Researcher: The target is a Se/S carrier protein-like domain-containing protein from Bacillota: MTLYIKVGSITNAQRSQRSLRQKGYKSIIKKLENPSPQDGCGYMVVVNTYTEEPISILIKEGIQIRGVERK

The starting antibody Fv, with each chain numbered sequentially, is: VH: EVQLLESGGGLVQPGGSLRLSCAASGFTFDYFNMAWVRQAPGKGLEWVSRIFPGGDDTHYADSVKGRFTISRDNSKNTLYLQMNSLRAEDTAVYYCAGYSLIFYSDGSSSGGGAMDHWGQGTLVTVSS VL: DIQMTQSPSSLSASVGDRVTITCRASQSISNYLAWYQQKPGKAPKLLIYKASSLHTGVPSRFSGSGSGTEFSLTISGLQPDDFATYYCQQTYGLRSTFGQGTKVEIK

A model of the two together, with the target as the first chain:
């Protein structure tokens, strides 16, 4: 299971990765090739997990999540 | 059971103000994009405003920009619409609606911003 | 804003008929289009998301197609429960918009 958490900006992606690491989650930063207007600059953090906890962590940190895909 | 329940509608004079609330239950409100959609009597649906889960990213239809303010309190599972400088054309049933940030490709959730959660609506009448 | 134009504005049909409602966007919206059904006095109900994906619990006689600027909703084998008003919505832009609606009435 992999979460693709869209956070818009590179700054938000870097904040997200740092916050997730502090909670024991590894993540990588990726950028959407053709972001829609709602995706902002299209940056996202990618996390392997079977839980939704990373989403909760980022919301509590005040990071604006624009969408999440779970694959 | 998923539920959205609007309240705060009523009769108000032109130029007046009204605050709508939408109480959410049965789902993780913090994960939802929320919106207000209105429908004037006998007319079609009109998107009014939306707010992302963090509460900072808001957008408005031109017809209400500068007069209406959308907000949310995630600790109370509640969405709000502050309506100021009300006009007769604001008369409508106001629906609270939303969709999950999380898209499940198995079809159990909507995707692409489609609103799969709706309240029953609250009527706002602006009349002298 | 992205304008959404539905046609027809109304139609009359009989049970068992095949009906098609179209929706046109003033600019490309990729597949970010939803279809809703609404009955009098009720909130809208999601039918189709991402132009062609059937929402859970929606009967398979409903189908959506299209991408870019031209979209359609088809009801194959119209049932009594399907007499309602139908709306398309673009969800591509930061500010969403609905079509004006299509009322499907019993003939």
């Amino acid at each position: 299971m992999t979460l693709y958490i869209k956070v818009g900006s590179i700054t938000n992606a870097q904040r997200s990765q740092r916050s997730l690491r502090q909670k024991g989650y590894k993540s990588i930063i990726k950028k959407l090739e053709n972001p829609s207007p709602q995706d902002g600059c299209g940056y996202m953090v990618v996390v392997n997990t079977y839980t939704e906890e990373p989403i909760s962590i980022l919301i509590k940190e005040g990071i604006q999540i624009r969408g999440v895909e779970r694959k | 059971e998923v539920q959205l329940l609007e309240s705060g509608g009523g009769l108000v004079q032109p130029g007046g103000s009204l605050r709508l609330s939408c109480a959410a239950s049965g789902f993780t409100f913090d994960y939802f994009n929320m919106a207000w959609v209105r429908q004037a009597p006998g007319k079609g649906l009109e998107w009014v405003s939306r707010i992302f889960p963090g509460g900072d990213d808001t957008h408005y239809a031109d017809s209400v920009k500068g007069r209406f303010t959308i907000s949310r309190d995630n600790s109370k599972n509640t969405l709000y619409l502050q309506m100021n400088s009300l006009r007769a054309e604001d008369t409508a049933v106001y629906y609270c609606a939303g969709y999950s940030l999380i898209f499940y490709s198995d079809g159990s959730s909507s995707g692409g911003g489609a609103m799969d959660h709706w309240g029953q609506g609250t009527l706002v009448t602006v009349s002298s | 804003d992205i304008q959404m134009t539905q046609s027809p504005s109304s139609l009359s049909a009989s049970v068992g008929d095949r009906v098609t409602i179209t929706c046109r966007a003033s600019q490309s919206i990729s597949n970010y289009l939803a279809w809703y059904q609404q009955k009098p006095g009720k909130a809208p109900k999601l039918l189709i998301y991402k132009a062609s994906s059937l929402h859970t619990g929606v009967p398979s006689r409903f189908s959506g197609s299209g991408s870019g600027t031209e979209f359609s909703l088809t009801i194959s084998g119209l049932q009594p429960d399907d007499f309602a008003t139908y709306y398309c919505q673009q969800t591509y832009g930061l500010r969403s918009t609905f079509g004006q609606g299509t009322k499907v009435e019993i003939k």

Where is the site?

Modeller: It spans the target's S36 to D39, a helix bearing I55 and I59, nearby E52, and Q64 to R70, which runs from loop into strand. All structures and outcomes here are computed, not measured.

Researcher: What about light Y32→S with light Y92→M?

Modeller: Y32 grazes the target's S36, and Y92 rests against S36 and P37. The candidate is predicted to bind more weakly. Its placement is uncertain, but a ring may suit proline better than a flexible chain does.

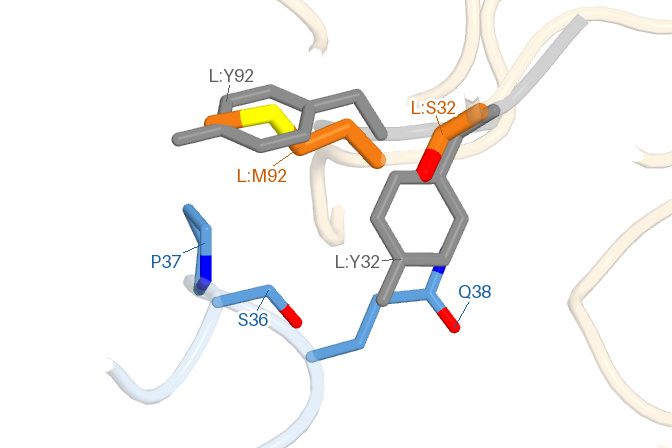
Light Y92→M and Y32→S near target S36, P37 and Q38, with old side chains gray, new ones orange and target residues blue. Only one of the repeated predictions is pictured each time, with dashes for its possible hydrogen bonds; the text counts only contacts that most of the models share.

Researcher: And heavy F103→R, in CDR-H3?

Modeller: F103 hydrogen-bonds to the target's V68, backbone to backbone. Predicted binding is about unchanged. Arginine keeps that bond and adds a salt bridge to E69, but heavy D57 loses its bridge to R66, perhaps cancelling the gain.

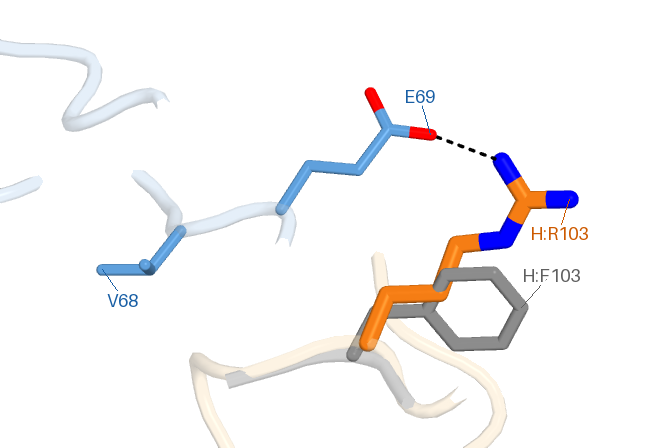
Heavy F103→R beside target V68 and E69.

Researcher: Suppose we combine heavy Y31→D, D57→S and F103→Y.

Modeller: Y31 covers the target's I55 and I59, D57 meets Q64 and R66, and F103 bonds to V68. This is expected to be a much weaker binder. No reliable arrangement emerges; a charge against the isoleucines and a missing salt bridge are both plausible costs.

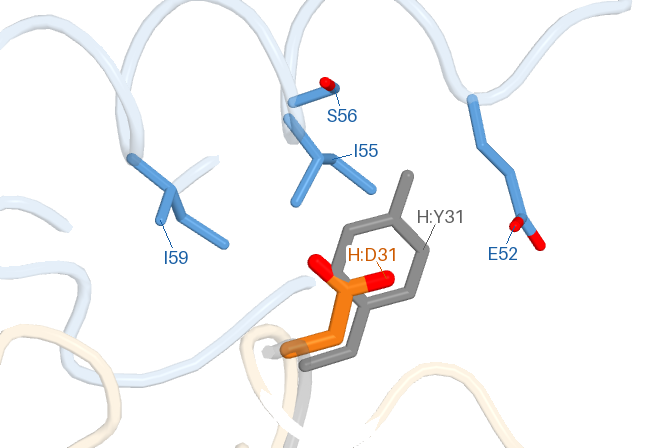
Heavy Y31→D laid onto the earlier pose, near target I55 and I59.

Researcher: How does heavy Y104→K fare?

Modeller: Y104 hydrogen-bonds to the target's E52 and lies against R70. The calculation has no real preference. Lysine sits near the like-charged R70, while heavy D57 loses its bridge to R66 and light L94 leaves P37. The contacts don't explain why this is tolerated.

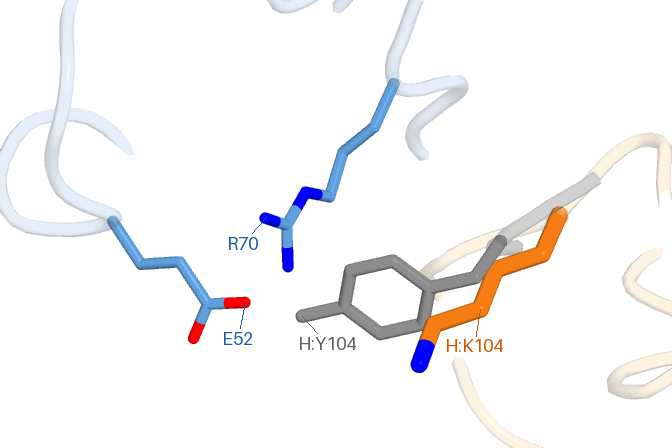
Heavy Y104→K with target E52 and R70.

Researcher: Take heavy I102→L and S105→A with light Y92→G.

Modeller: I102 touches the target's I55 and V68, S105 has no lasting contact, and Y92 covers S36 and P37. The set is strongly disfavored by the calculation. It has no dependable pose, and although losing the tyrosine is the most drastic change, its effect isn't isolated.

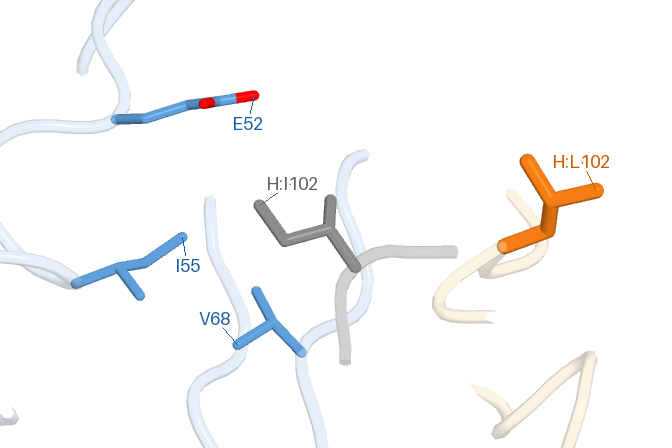
Heavy I102→L laid onto the earlier pose, near target I55 and V68.

Researcher: What of heavy L101→W with light Y92→R and L94→Y?

Modeller: L101 lies against the target's I65 and G67 and bonds to V68's backbone. Y92 and L94 share the S36 to Q38 patch. This is a far poorer predicted binder. Its geometry is unresolved, though larger side chains may crowd these surfaces.

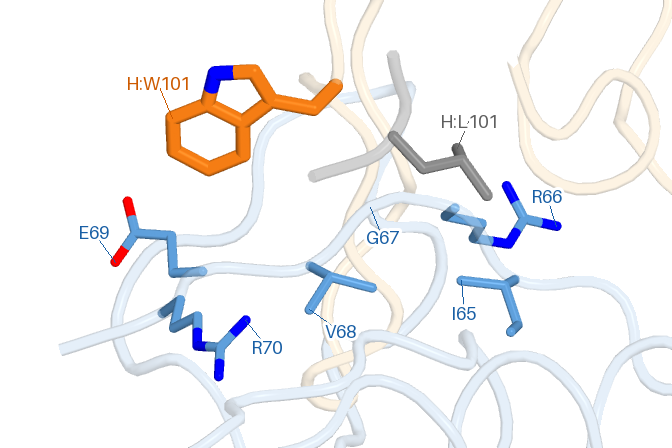
Heavy L101→W laid onto the earlier pose, along target I65 to R70.

Researcher: And heavy Y104→D, replacing the tyrosine that meets the target's E52 and R70?

Modeller: That is computed to be unfavorable. The antibody can't be placed reliably. Since lysine is tolerated, repulsion from the target's E52 and E69 may outweigh any attraction to R70.

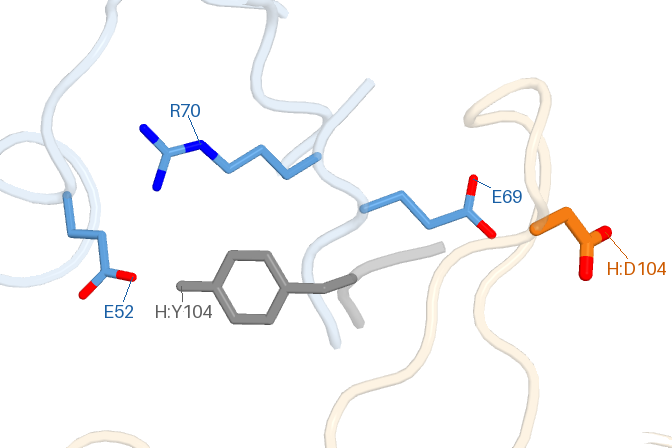
Heavy Y104→D laid onto the earlier pose, near target E52, E69 and R70.

Researcher: Consider heavy F52→Y with light Y32→H and L94→G.

Modeller: F52 leans on the target's Q64, Y32 brushes S36, and L94 sits against P37 and Q38. The candidate is expected to be a weaker binder. Its contacts are uncertain, but glycine would remove leucine's packing and could loosen CDR-L3.

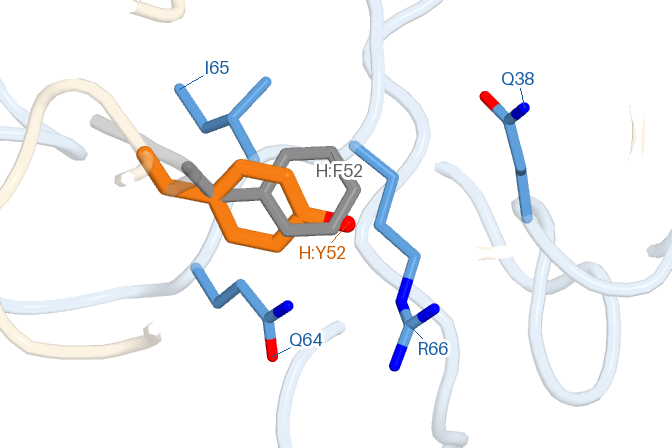
Heavy F52→Y near target Q38, Q64 and R66.

Researcher: What happens with heavy G113→N?

Modeller: This CDR-H3 glycine has no persistent contact with the target. The candidate is predicted to bind more tightly and becomes the incumbent. Asparagine hydrogen-bonds to the target's Q38, and heavy F103 now packs against E69. A side-chain amide can both donate and accept hydrogen bonds, which probably suits the glutamine.

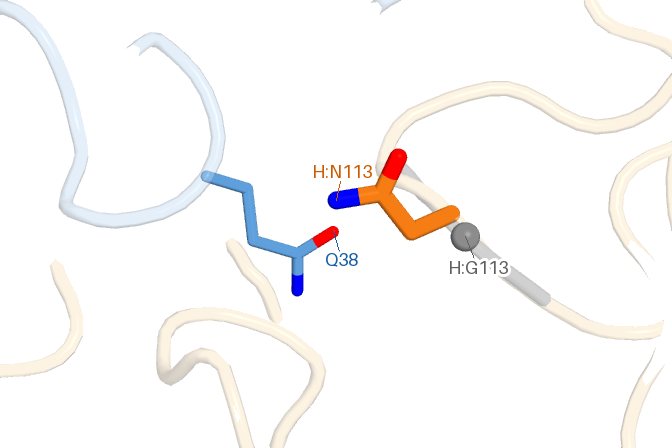
Heavy G113→N beside target Q38.

Researcher: And heavy D30→S, in CDR-H1?

Modeller: D30 only skims the target's I59. Predicted binding stays about level, so aspartate remains. Serine skims I59 too, suggesting that the charge matters little here.

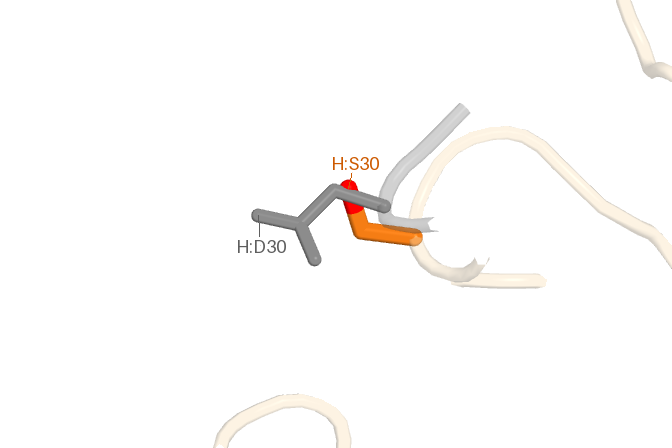
Heavy D30→S, with no target residue close enough to draw.

Researcher: How about heavy P53→K and N113→T with light Y92→L?

Modeller: P53 grazes the target's Q64 and I65, N113 bonds to Q38, and Y92 covers S36 and P37. The combination is computed to be highly unfavorable. No pose is trustworthy; threonine may fall short of Q38, and leucine lacks tyrosine's flat face.

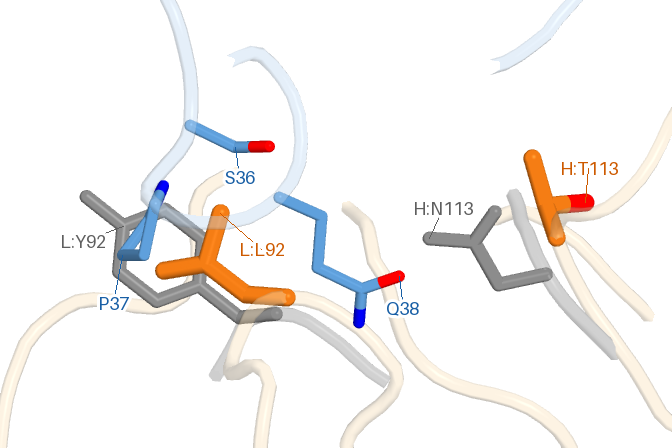
Light Y92→L and heavy N113→T laid onto the earlier pose, near target S36, P37 and Q38.

Researcher: What about heavy Y31→K with L101→D?

Modeller: Y31 rests on the target's I55 and I59, and L101 on I65, G67 and V68. This candidate is predicted to bind far more weakly. It finds no settled position, plausibly because both substitutions put charges against nonpolar surface.

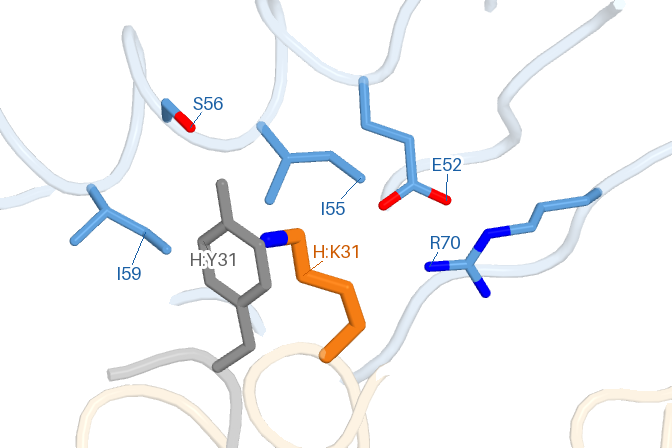
Heavy Y31→K near target I55, S56 and I59.

Researcher: Take heavy P53→V and L101→I with light T91→N.

Modeller: P53 brushes the target's Q64 and I65, L101 lines I65 to V68, and T91's backbone bonds to Q38. The result is a better predicted binder and the new incumbent. V53 gains a backbone hydrogen bond to Q64, I101 keeps the I65 packing and V68 bond, and N91 keeps the Q38 bond. Replacing proline may let CDR-H2 adjust, but the credit can't be divided.

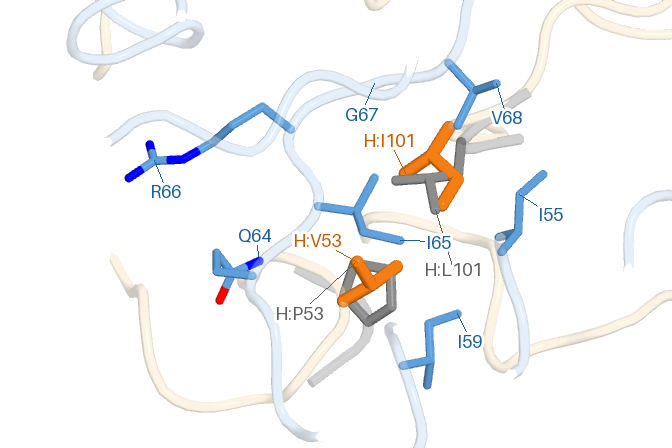
Heavy L101→I and P53→V along target Q64 to V68.

Researcher: And heavy Y31→W, F52→I and Y104→L?

Modeller: Y31 covers the target's I55 and I59, F52 touches Q38 and Q64, and Y104 bonds to E52. The calculation strongly disfavors this candidate. W31 adds contact with S56, but I52 loses Q38, and L104 lies against R70 without bonding to E52. Those losses may contribute, though they hardly explain so large a drop.

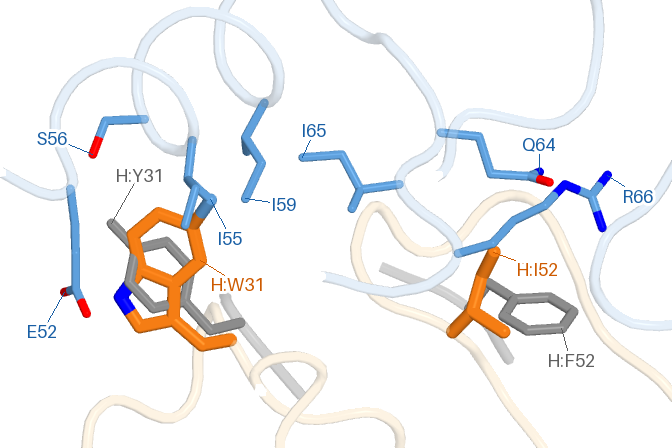
Heavy Y31→W and F52→I near target I55, S56, I59 and Q64.

Researcher: Suppose heavy N33→D, F103→D and Y104→S go in together.

Modeller: N33 has no regular partner, F103 pairs with the target's V68 backbone, and Y104 bonds to E52. This is expected to be a far weaker binder. The pose is unreliable, but two rings disappear, and D103 might repel the target's E69.

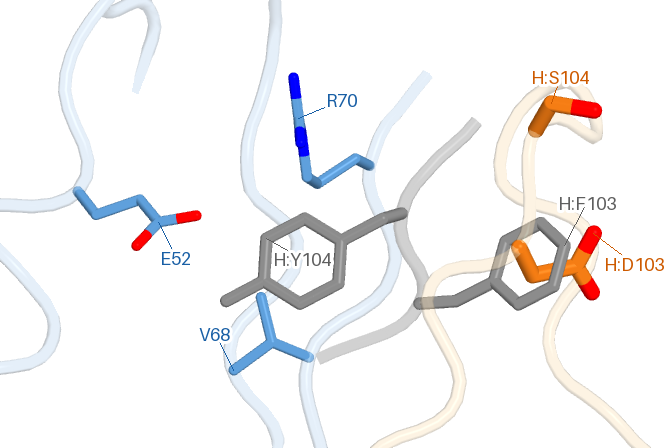
Heavy F103→D and Y104→S laid onto the earlier pose, near target E52, V68 and R70.

Researcher: What do heavy G54→A and I102→L do?

Modeller: G54 makes no sustained contact, while I102 touches the target's I55 and V68. The pair is predicted to bind much more tightly and is carried forward. A54 packs against Q64 and bonds to it through the backbone, while L102 keeps only V68. Heavy D56 gains a hydrogen bond to Q64, heavy D106 a salt bridge to R70, and light N91 a further bond to Q38. Alanine may steady CDR-H2, though neither substitution is isolated. Leucine's earlier poor showing probably reflects its companions or the different background.

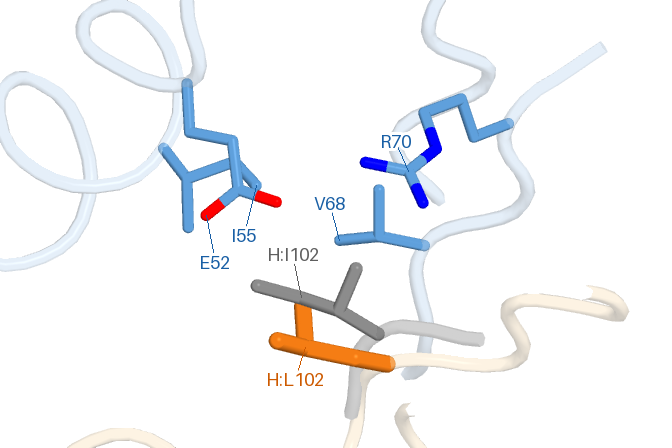
Heavy I102→L near target I55 and V68.

Researcher: How about heavy F32→Y, N33→H and D106→S?

Modeller: Of these, only D106 holds the target, through its bridge to R70. The candidate is favored by the calculation and becomes the incumbent. H33 lies against R66 and hydrogen-bonds to its backbone, while Y32 and S106 make no lasting contact. Histidine's polar ring is a plausible source of the gain, and the R70 bridge seems dispensable.

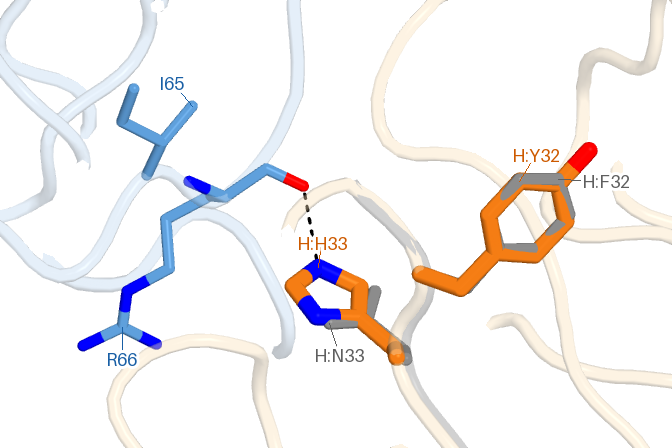
Heavy N33→H and F32→Y near target I65 and R66.

Researcher: And heavy H33→Q, R50→Q and L102→K?

Modeller: H33 packs and bonds at the target's R66, R50 just reaches Q38, and L102 rests on V68. This is a poorer predicted binder. Q33 keeps the bond without the packing, and Q50 still grazes Q38. K102 trades V68 for I55 and a salt bridge to E52. Heavy V53 gains I59 and I65, while heavy D30 loses I59. The new contacts apparently fail to repay the lost packing.

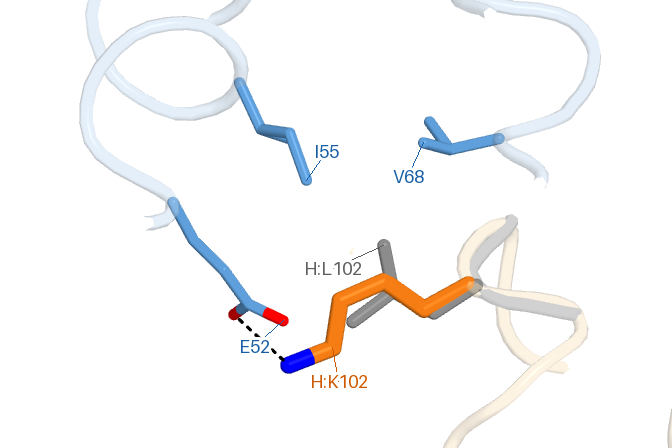
Heavy L102→K among target E52, I55 and V68.

Researcher: Which design comes out best overall?

Modeller: The incumbent, which is predicted to bind much more tightly than the start and has a confidently modelled interface. It carries heavy F32→Y, N33→H, P53→V, G54→A, L101→I, I102→L, D106→S and G113→N, plus light T91→N.

Its sequence is: VH: EVQLLESGGGLVQPGGSLRLSCAASGFTFDYYHMAWVRQAPGKGLEWVSRIFVAGDDTHYADSVKGRFTISRDNSKNTLYLQMNSLRAEDTAVYYCAGYSILFYSSGSSSGGNAMDHWGQGTLVTVSS VL: DIQMTQSPSSLSASVGDRVTITCRASQSISNYLAWYQQKPGKAPKLLIYKASSLHTGVPSRFSGSGSGTEFSLTISGLQPDDFATYYCQQNYGLRSTFGQGTKVEIK

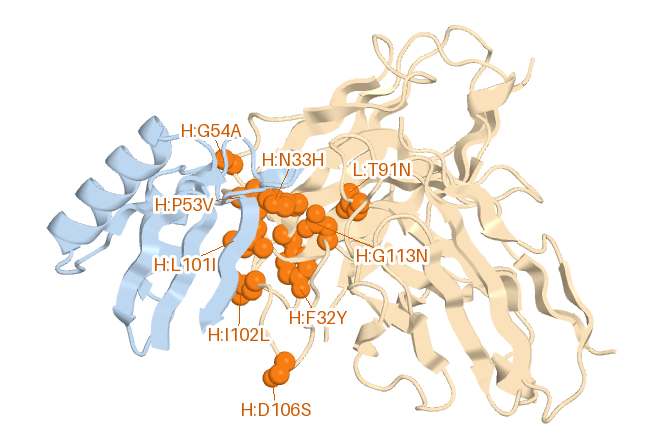
The final complex, with the target pale blue, the binder pale orange and side chains that differ from the start as orange spheres.

Researcher: So what does this target want from a binder?

Modeller: The predictions favor a CDR-H3 that pairs with the target's strand, with the backbones of heavy I101 and F103 bonded to V68. Aliphatic side chains at heavy 101 and 102 cover I65 and V68, and heavy Y104 packs broadly while reaching E52.

They also favor hydrogen-bond partners around the target's glutamines. Q38 is met by heavy Y99 and N113 and light N91 and G93. Q64 is met by heavy D56 and the backbones of V53 and A54, with heavy F52 packing against both glutamines. At R66, heavy H33 supplies a polar ring and D57 a negative charge. Heavy Y31 covers I55 and I59, while light Y92 and L94 cover P37.

The predictions argue against an acid at heavy 104. Less certainly, since these changes come in combinations, they argue against charges at heavy 31 and 101 and against replacing light Y92 or L94. An added salt bridge does not by itself promise tighter predicted binding, and the favored candidates mostly add hydrogen bonds while preserving the nonpolar core.